The target is a bacterial DUF3024 domain-containing protein: MALPVLTKRLVEIKLGAYCEKRIPHHARDQVRLSYVIRGNSVTLNEERIAFSQPGTWVTVPIAQFRYEDNGSWGLFCSDRNSKWHRYHQAKPSRDLDTLLAALDADQTGIFWG

The starting design is a helical minibinder of 77 residues: SEEEELEKIFKRVINYIEIVFDDKDVEKFIDLLERKYEARKKDKEKKEELIEELRELVEDKPPRYHDLLDDIVELLQ

Predicted starting complex, target first:
Amino acid sequence: MALPVLTKRLVEIKLGAYCEKRIPHHARDQVRLSYVIRGNSVTLNEERIAFSQPGTWVTVPIAQFRYEDNGSWGLFCSDRNSKWHRYHQAKPSRDLDTLLAALDADQTGIFWG
Amino acid sequence: SEEEELEKIFKRVINYIEIVFDDKDVEKFIDLLERKYEARKKDKEKKEELIEELRELVEDKPPRYHDLLDDIVELLQ
């Protein structure tokens, strides 16, 4: 199912701000954050220059937020096989800001290292 | 030249790591990368030793470290 219209706009505002804030401006020619909304899922990606192929950008998934019909969000992390698993250190939340804070705190180091 | 282009790319890898990674192992990772790049020029056997140390260092790190190591291995082949 697709996100409700107002929920999608909220994602665009909040994820846009997160991506802008996390990467220093002077690094933007080498690395940036982006997000992709597909259905009820929002995937946060890191983009960087492919260092072995100059001029090519490589995209690596960092985290995924999943919206449920009850209005709650879940936070998911990727494993080495590109499979998503629930991030158990953060409970599902109706408040996306709560999950963004958990992502940024990264208690286990699984998102940012 | 090709060697000049490779040097530019390698310096960008170092800069990327210094700018975006706050991990406490960043200094060790950068040191290994610099020594591996110099070994690429001089000594294949030492290059392979340094690659193995990098693999051990990133073994328990998030996927983006593995992607970076793959780029480094490709760059220095």

The site combines strands bearing target Val31, Glu46, Arg48 and Val60 with loops bearing Phe51, Ser52, Arg80 and the C-terminal stretch from Ile110 to Gly113. None of the binders described here has been made or assayed, so all structures and binding effects are predictions. Each trial modifies the parent, the best design so far.

In trial 1, Arg12Pro/Tyr16Phe/Arg64Phe is predicted to weaken binding. Neither the starting design nor the variant can be placed reliably on the target, so contacts offer no explanation, although proline may disturb the binder's first helix.

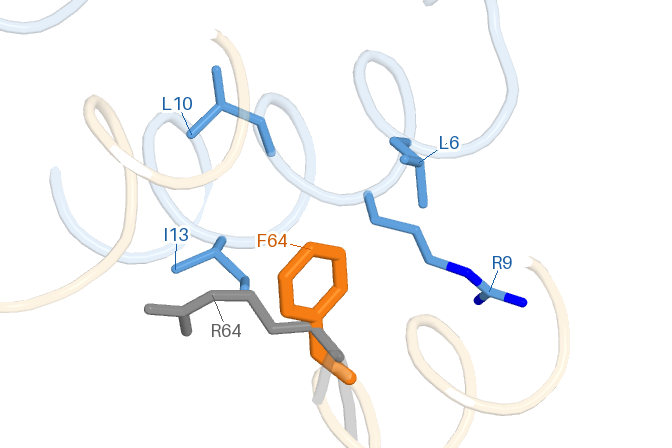
Arg64Phe near target Leu6, Arg9, Leu10 and Ile13, with the parent overlaid on the variant, the old side chain gray, the new one orange and target residues blue. Here and below, any dashes link polar atoms that lie close in one sampled model; only those that persist from model to model count as bonds in the text.

Trial 2, Asp22Lys, gives a large predicted gain and becomes the parent. The binder now adopts a defined position, in which this loop lysine only grazes target Gly113. So little contact hardly explains the gain, but reversing the charge may relieve repulsion near the target's C terminus.

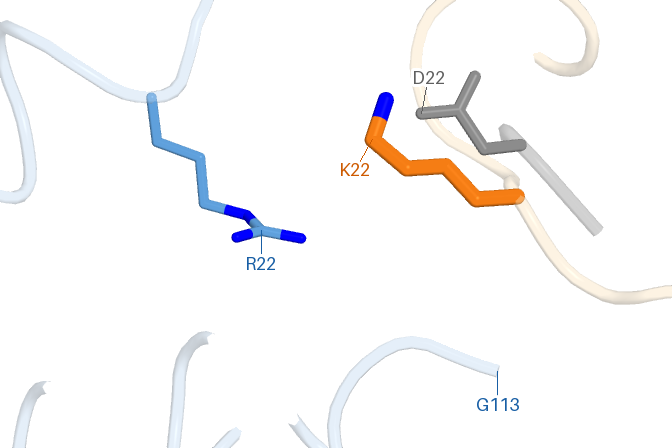
Asp22Lys with target Arg22 and Gly113.

In trial 3, Tyr16Glu/Asp23Tyr/His66Asp/Asp71Leu is computed to be highly unfavorable, leaving no reliable binding mode. In the parent, Asp71 of helix 4 forms a salt bridge with target Arg48 and hydrogen bonds to the Phe51–Ser52 backbone and the Ser52 side chain. A leucine side chain can do none of this. Binder Tyr16, Asp23 and His66 also touch the target, so the blame may be shared.

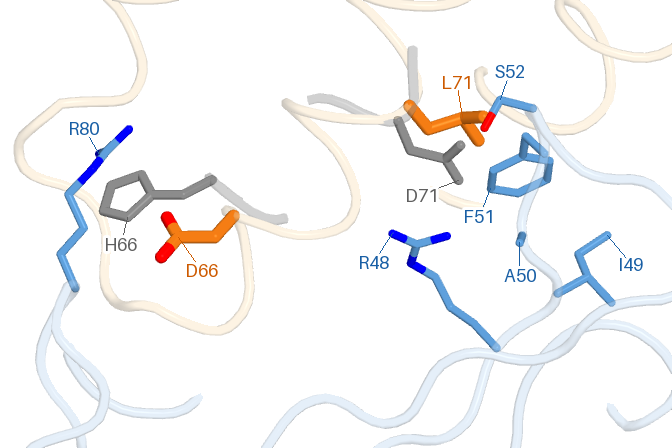
Asp71Leu/His66Asp overlaid on the parent complex, with target Arg48, Phe51, Ser52 and Arg80.

Trial 4, Tyr16Phe/Arg55Ser/Leu68Met, brings a large predicted loss and an uncertain placement. The parent's Tyr16 lies against target Val31, Arg48 and Phe51 and hydrogen bonds to Glu46. Binder Leu68 also meets Phe51, while Arg55 makes no lasting contact. Phenylalanine keeps the ring and drops the hydroxyl, but its effect cannot be separated from the others.

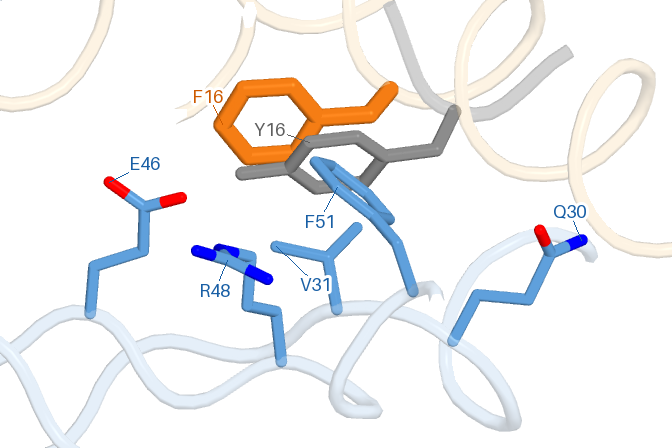
Tyr16Phe with target Val31, Glu46, Arg48 and Phe51.

In trial 5, Asn15Tyr/Lys22Gln/Leu68Thr is predicted to weaken binding. Tyr15 gains contact with target Gln30, but the smaller, polar Thr68 no longer reaches target Phe51, and Gln22 merely brushes target Arg22. Binder Asp23 and Pro62 lose their packing against target Gly113 and Phe111, respectively. These losses probably outweigh the added contacts.

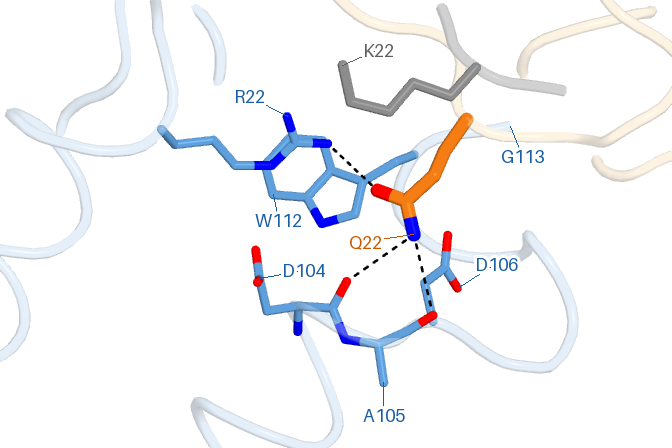
Lys22Gln with target Arg22, Trp112 and Gly113.

Trial 6, Ile9Met/Lys22Arg/Asp67Thr/Asp71His, is predicted to be severely damaging, and no dependable complex emerges. The parent's Ile9 touches target Phe51, and its Asp67 touches Arg48 and Val60. Histidine at binder position 71 is a plausible culprit, since it lacks the negative charge that pairs with target Arg48.

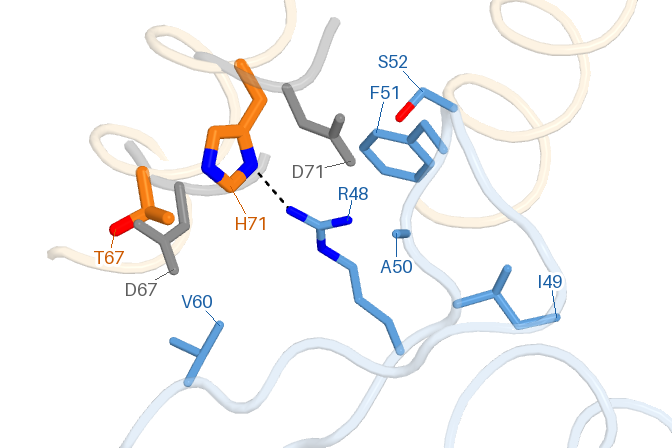
Asp71His/Asp67Thr with target Arg48, Phe51, Ser52 and Val60.

In trial 7, Arg12Ala/Asn15Glu/Tyr16Phe/Leu75Ile is predicted to weaken binding sharply, leaving the binder's position unresolved. The parent's Arg12 and Asn15 only skim the target, whereas its Tyr16 and Leu75 both rest against target Phe51. Altered packing around that ring may contribute.

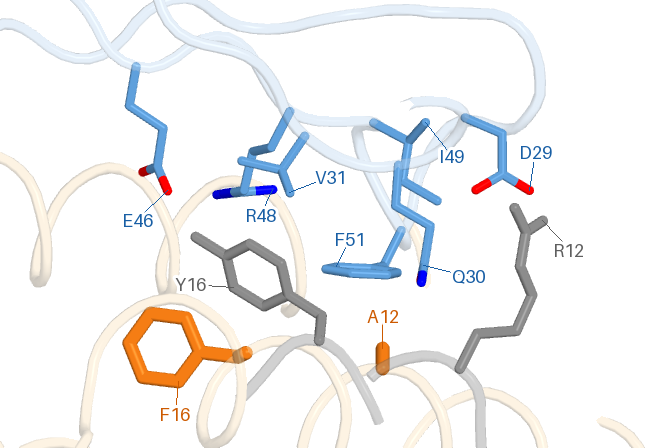
Tyr16Phe/Arg12Ala overlaid on the parent complex, with target Gln30, Val31, Glu46 and Phe51.

Trial 8, Lys8Arg/Ile9Arg/Tyr16Phe, is computed to be favorable and becomes the parent. Arg9, in helix 1, trades a nonpolar contact with target Phe51 for hydrogen bonds to the Phe51–Ser52 backbone and contact with Pro54. Its long side chain suits backbone carbonyls and may account for the gain, as binder Arg8 stays off the interface. Phe16 keeps the ring's contacts, and the hydrogen bond to target Glu46 appears dispensable here.

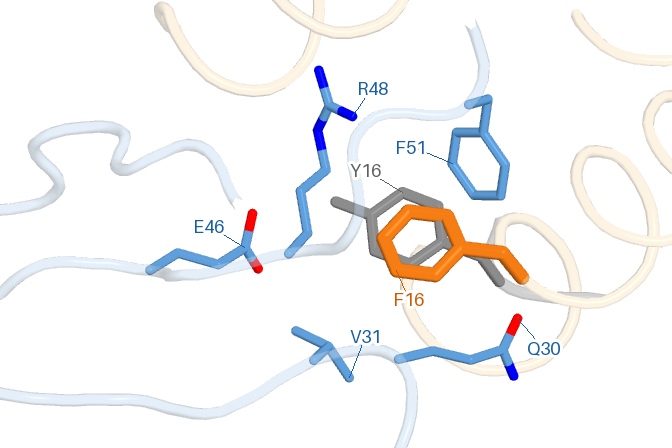
Tyr16Phe with target Gln30, Val31, Glu46, Arg48 and Phe51.

In trial 9, Arg9Ile/Arg12Tyr/Phe16Leu/Asp71His produces a large predicted loss, with no settled binding mode. Binder positions 9 and 71 both give up the side chains that hydrogen bond to the target's Phe51–Ser52 backbone, and position 16 loses its ring. Together, these changes probably undo the grip on that loop.

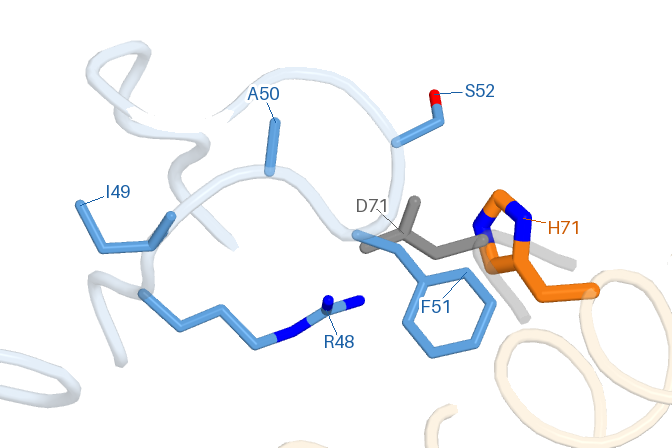
Asp71His with target Arg48, Ala50, Phe51 and Ser52.

Trial 10, Asp23Thr/Pro62Asp/Asp71Leu/Glu74Asp, is computed to be strongly unfavorable and cannot be placed with confidence. The parent's Pro62, in a loop, nestles against target Ile110, Phe111, Trp112 and Gly113, a largely nonpolar surface that should suit aspartate poorly. The Asp71 network is also removed, and binder residues touching target Gly113 and Ser52 change.

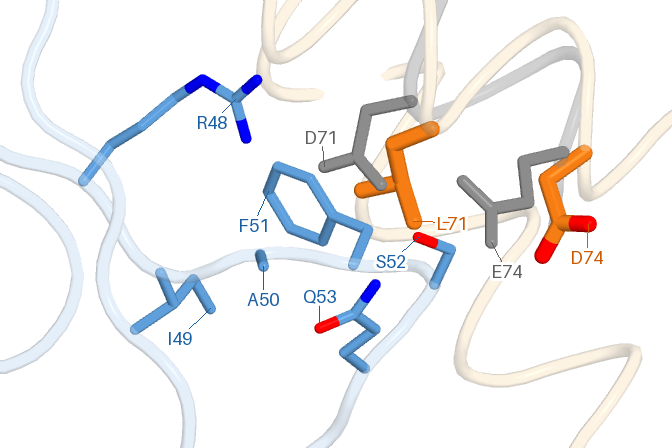
Asp71Leu/Glu74Asp overlaid on the parent complex, with target Arg48, Phe51 and Ser52.

In trial 11, Arg9Met/Val58Ser/Pro62Asp/Leu75Lys is predicted to be very damaging, and the complex is again ill defined. Methionine cannot reproduce the hydrogen bonds of Arg9, and charges replace nonpolar side chains facing the target's C terminus and Phe51. Either seems a likelier cause than losing Val58, which scarcely reaches target Arg80.

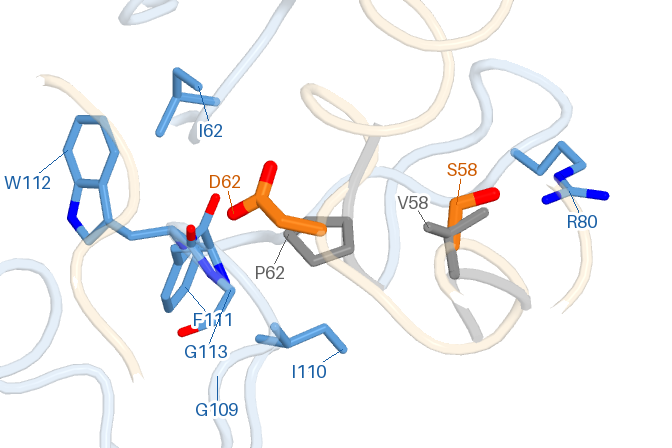
Pro62Asp/Val58Ser overlaid on the parent complex, with target Arg80, Ile110, Phe111 and Trp112.

Trial 12, Arg12Met/Arg64Tyr/Glu74Arg/Leu75Tyr, is predicted to weaken binding greatly, with no reliable placement. The parent's Arg64, early in helix 4, forms a salt bridge with target Glu46, lies along Ile62 and Trp112, and hydrogen bonds to the Trp112 backbone. Tyrosine cannot supply that charge, though the bulkier residues beside target Ser52 may also matter.

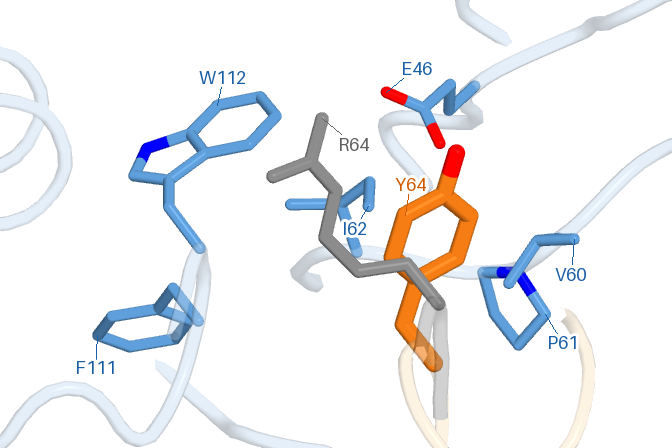
Arg64Tyr overlaid on the parent complex, with target Glu46, Ile62 and Trp112.

In trial 13, Leu75Ile alone causes a large predicted loss. Isoleucine still touches target Phe51 and Ser52, so local contacts do not explain the result. Elsewhere, binder Arg9 leaves target Pro54, and binder His66 loses its hydrogen bond to target Arg80. The β-branched side chain may shift how helix 4 sits, and could have contributed to the loss in trial 7.

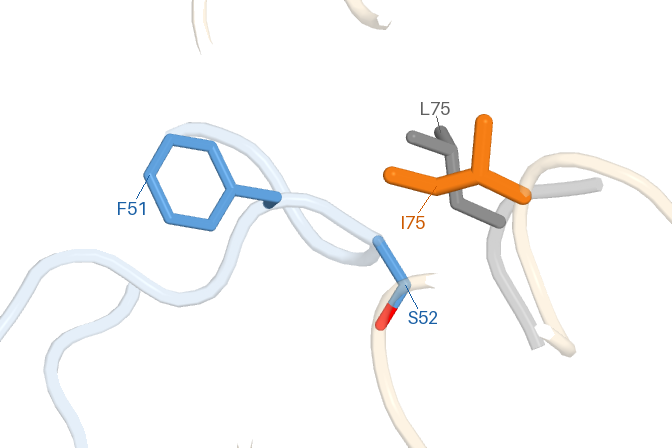
Leu75Ile with target Phe51 and Ser52.

Trial 14, Arg64Lys/His66Tyr/Leu68Tyr/Asp71Leu, is computed to be highly unfavorable and yields no trustworthy complex. These substitutions remodel the face of helix 4 that meets target Glu46, Arg80, Phe51 and Arg48. Lysine keeps the charge of Arg64 without its hydrogen-bonding geometry, and the Asp71 carboxylate is again missing, but no single cause is isolated.

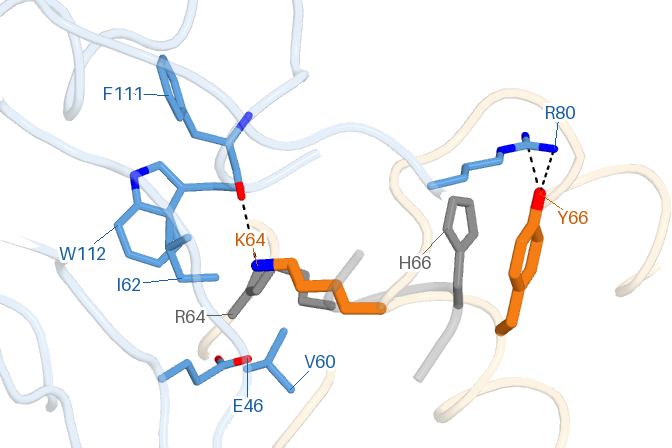
Arg64Lys/His66Tyr with target Glu46, Ile62, Arg80 and Trp112.

In trial 15, Val13Ala/Ile19Met/Asp67Ser/Ile72Val is predicted to strengthen binding and becomes the parent. Ser67 retains the backbone hydrogen bond to target Arg48 and the contact with Val60, while adding further hydrogen bonding to Arg48. Met19 settles against target Ala27, Ala13 still touches target Phe51, and Val72 stays off the interface. The closer fit may outweigh the lost contacts, including the bond from binder His66 to target Arg80.

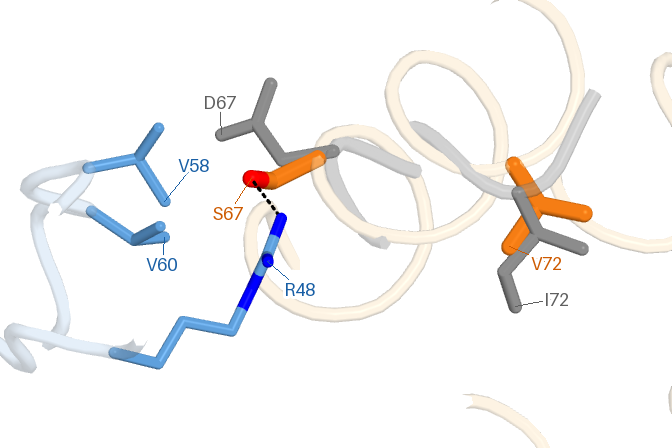
Asp67Ser/Ile72Val with target Arg48, Val58 and Val60.

Trial 16, Lys11Arg/Val20Phe/Glu27Lys/Leu68Val, is predicted to be advantageous and is kept. Where Val20 made no steady contact, the larger Phe20 reaches the nonpolar target residues Pro24 and Val31, a plausible source of the gain. Val68 preserves contact with target Phe51, which the similarly sized but polar threonine lost in trial 5. Arg11 and Lys27 do not engage the target, while binder Lys22 and Asp23 gain backbone hydrogen bonds with target Gly113.

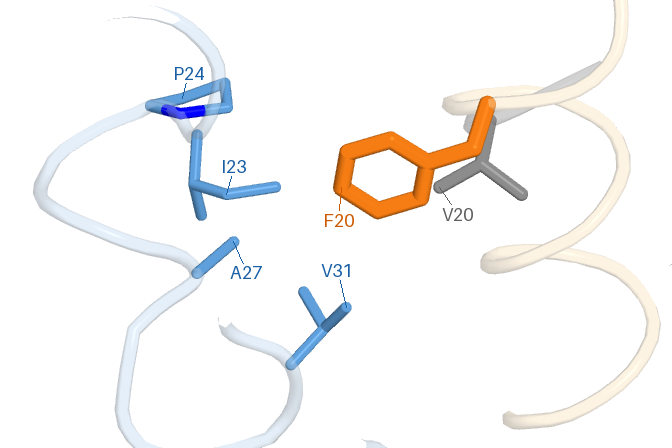
Val20Phe with target Ile23, Pro24, Ala27 and Val31.

The best design combines the substitutions of trials 2, 8, 15 and 16, for a well-defined modelled interface and a large predicted gain over the start: SEEEELERRFRRAINFIEMFFKDKDVKKFIDLLERKYEARKKDKEKKEELIEELRELVEDKPPRYHSVLDDVVELLQ

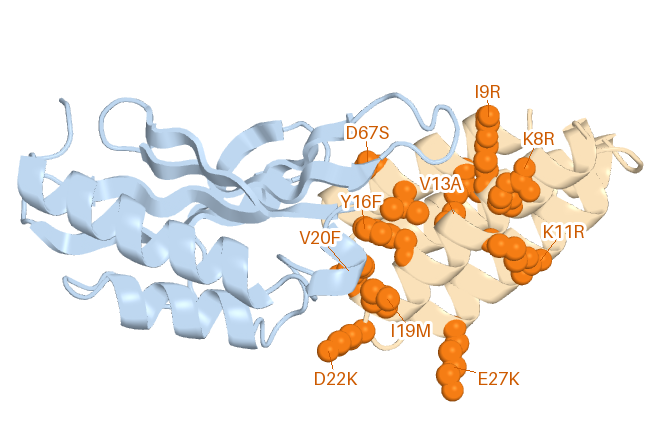
The final complex, with the target pale blue, the binder pale orange and side chains that differ from the start as orange spheres.

The predictions favor a binder that surrounds target Phe51 with nonpolar side chains and hydrogen bonds to the adjacent backbone. On the binder, this means an aromatic ring at 16, compact aliphatic residues at 13 and 68, leucine at 75 and arginine at 9. Binder Asp71 and Ser67 engage target Arg48, Arg64 pairs with target Glu46, and Phe20 covers target Pro24 and Val31. Near the target's C terminus, the models prefer proline at binder position 62 and lysine over aspartate at 22.

The predictions argue against isoleucine at 75, aspartate at 62, and replacing Asp71 or Arg64. Only Asp22Lys and Leu75Ile are tested alone, so the other preferences are inferred from combined substitutions and their modelled contacts.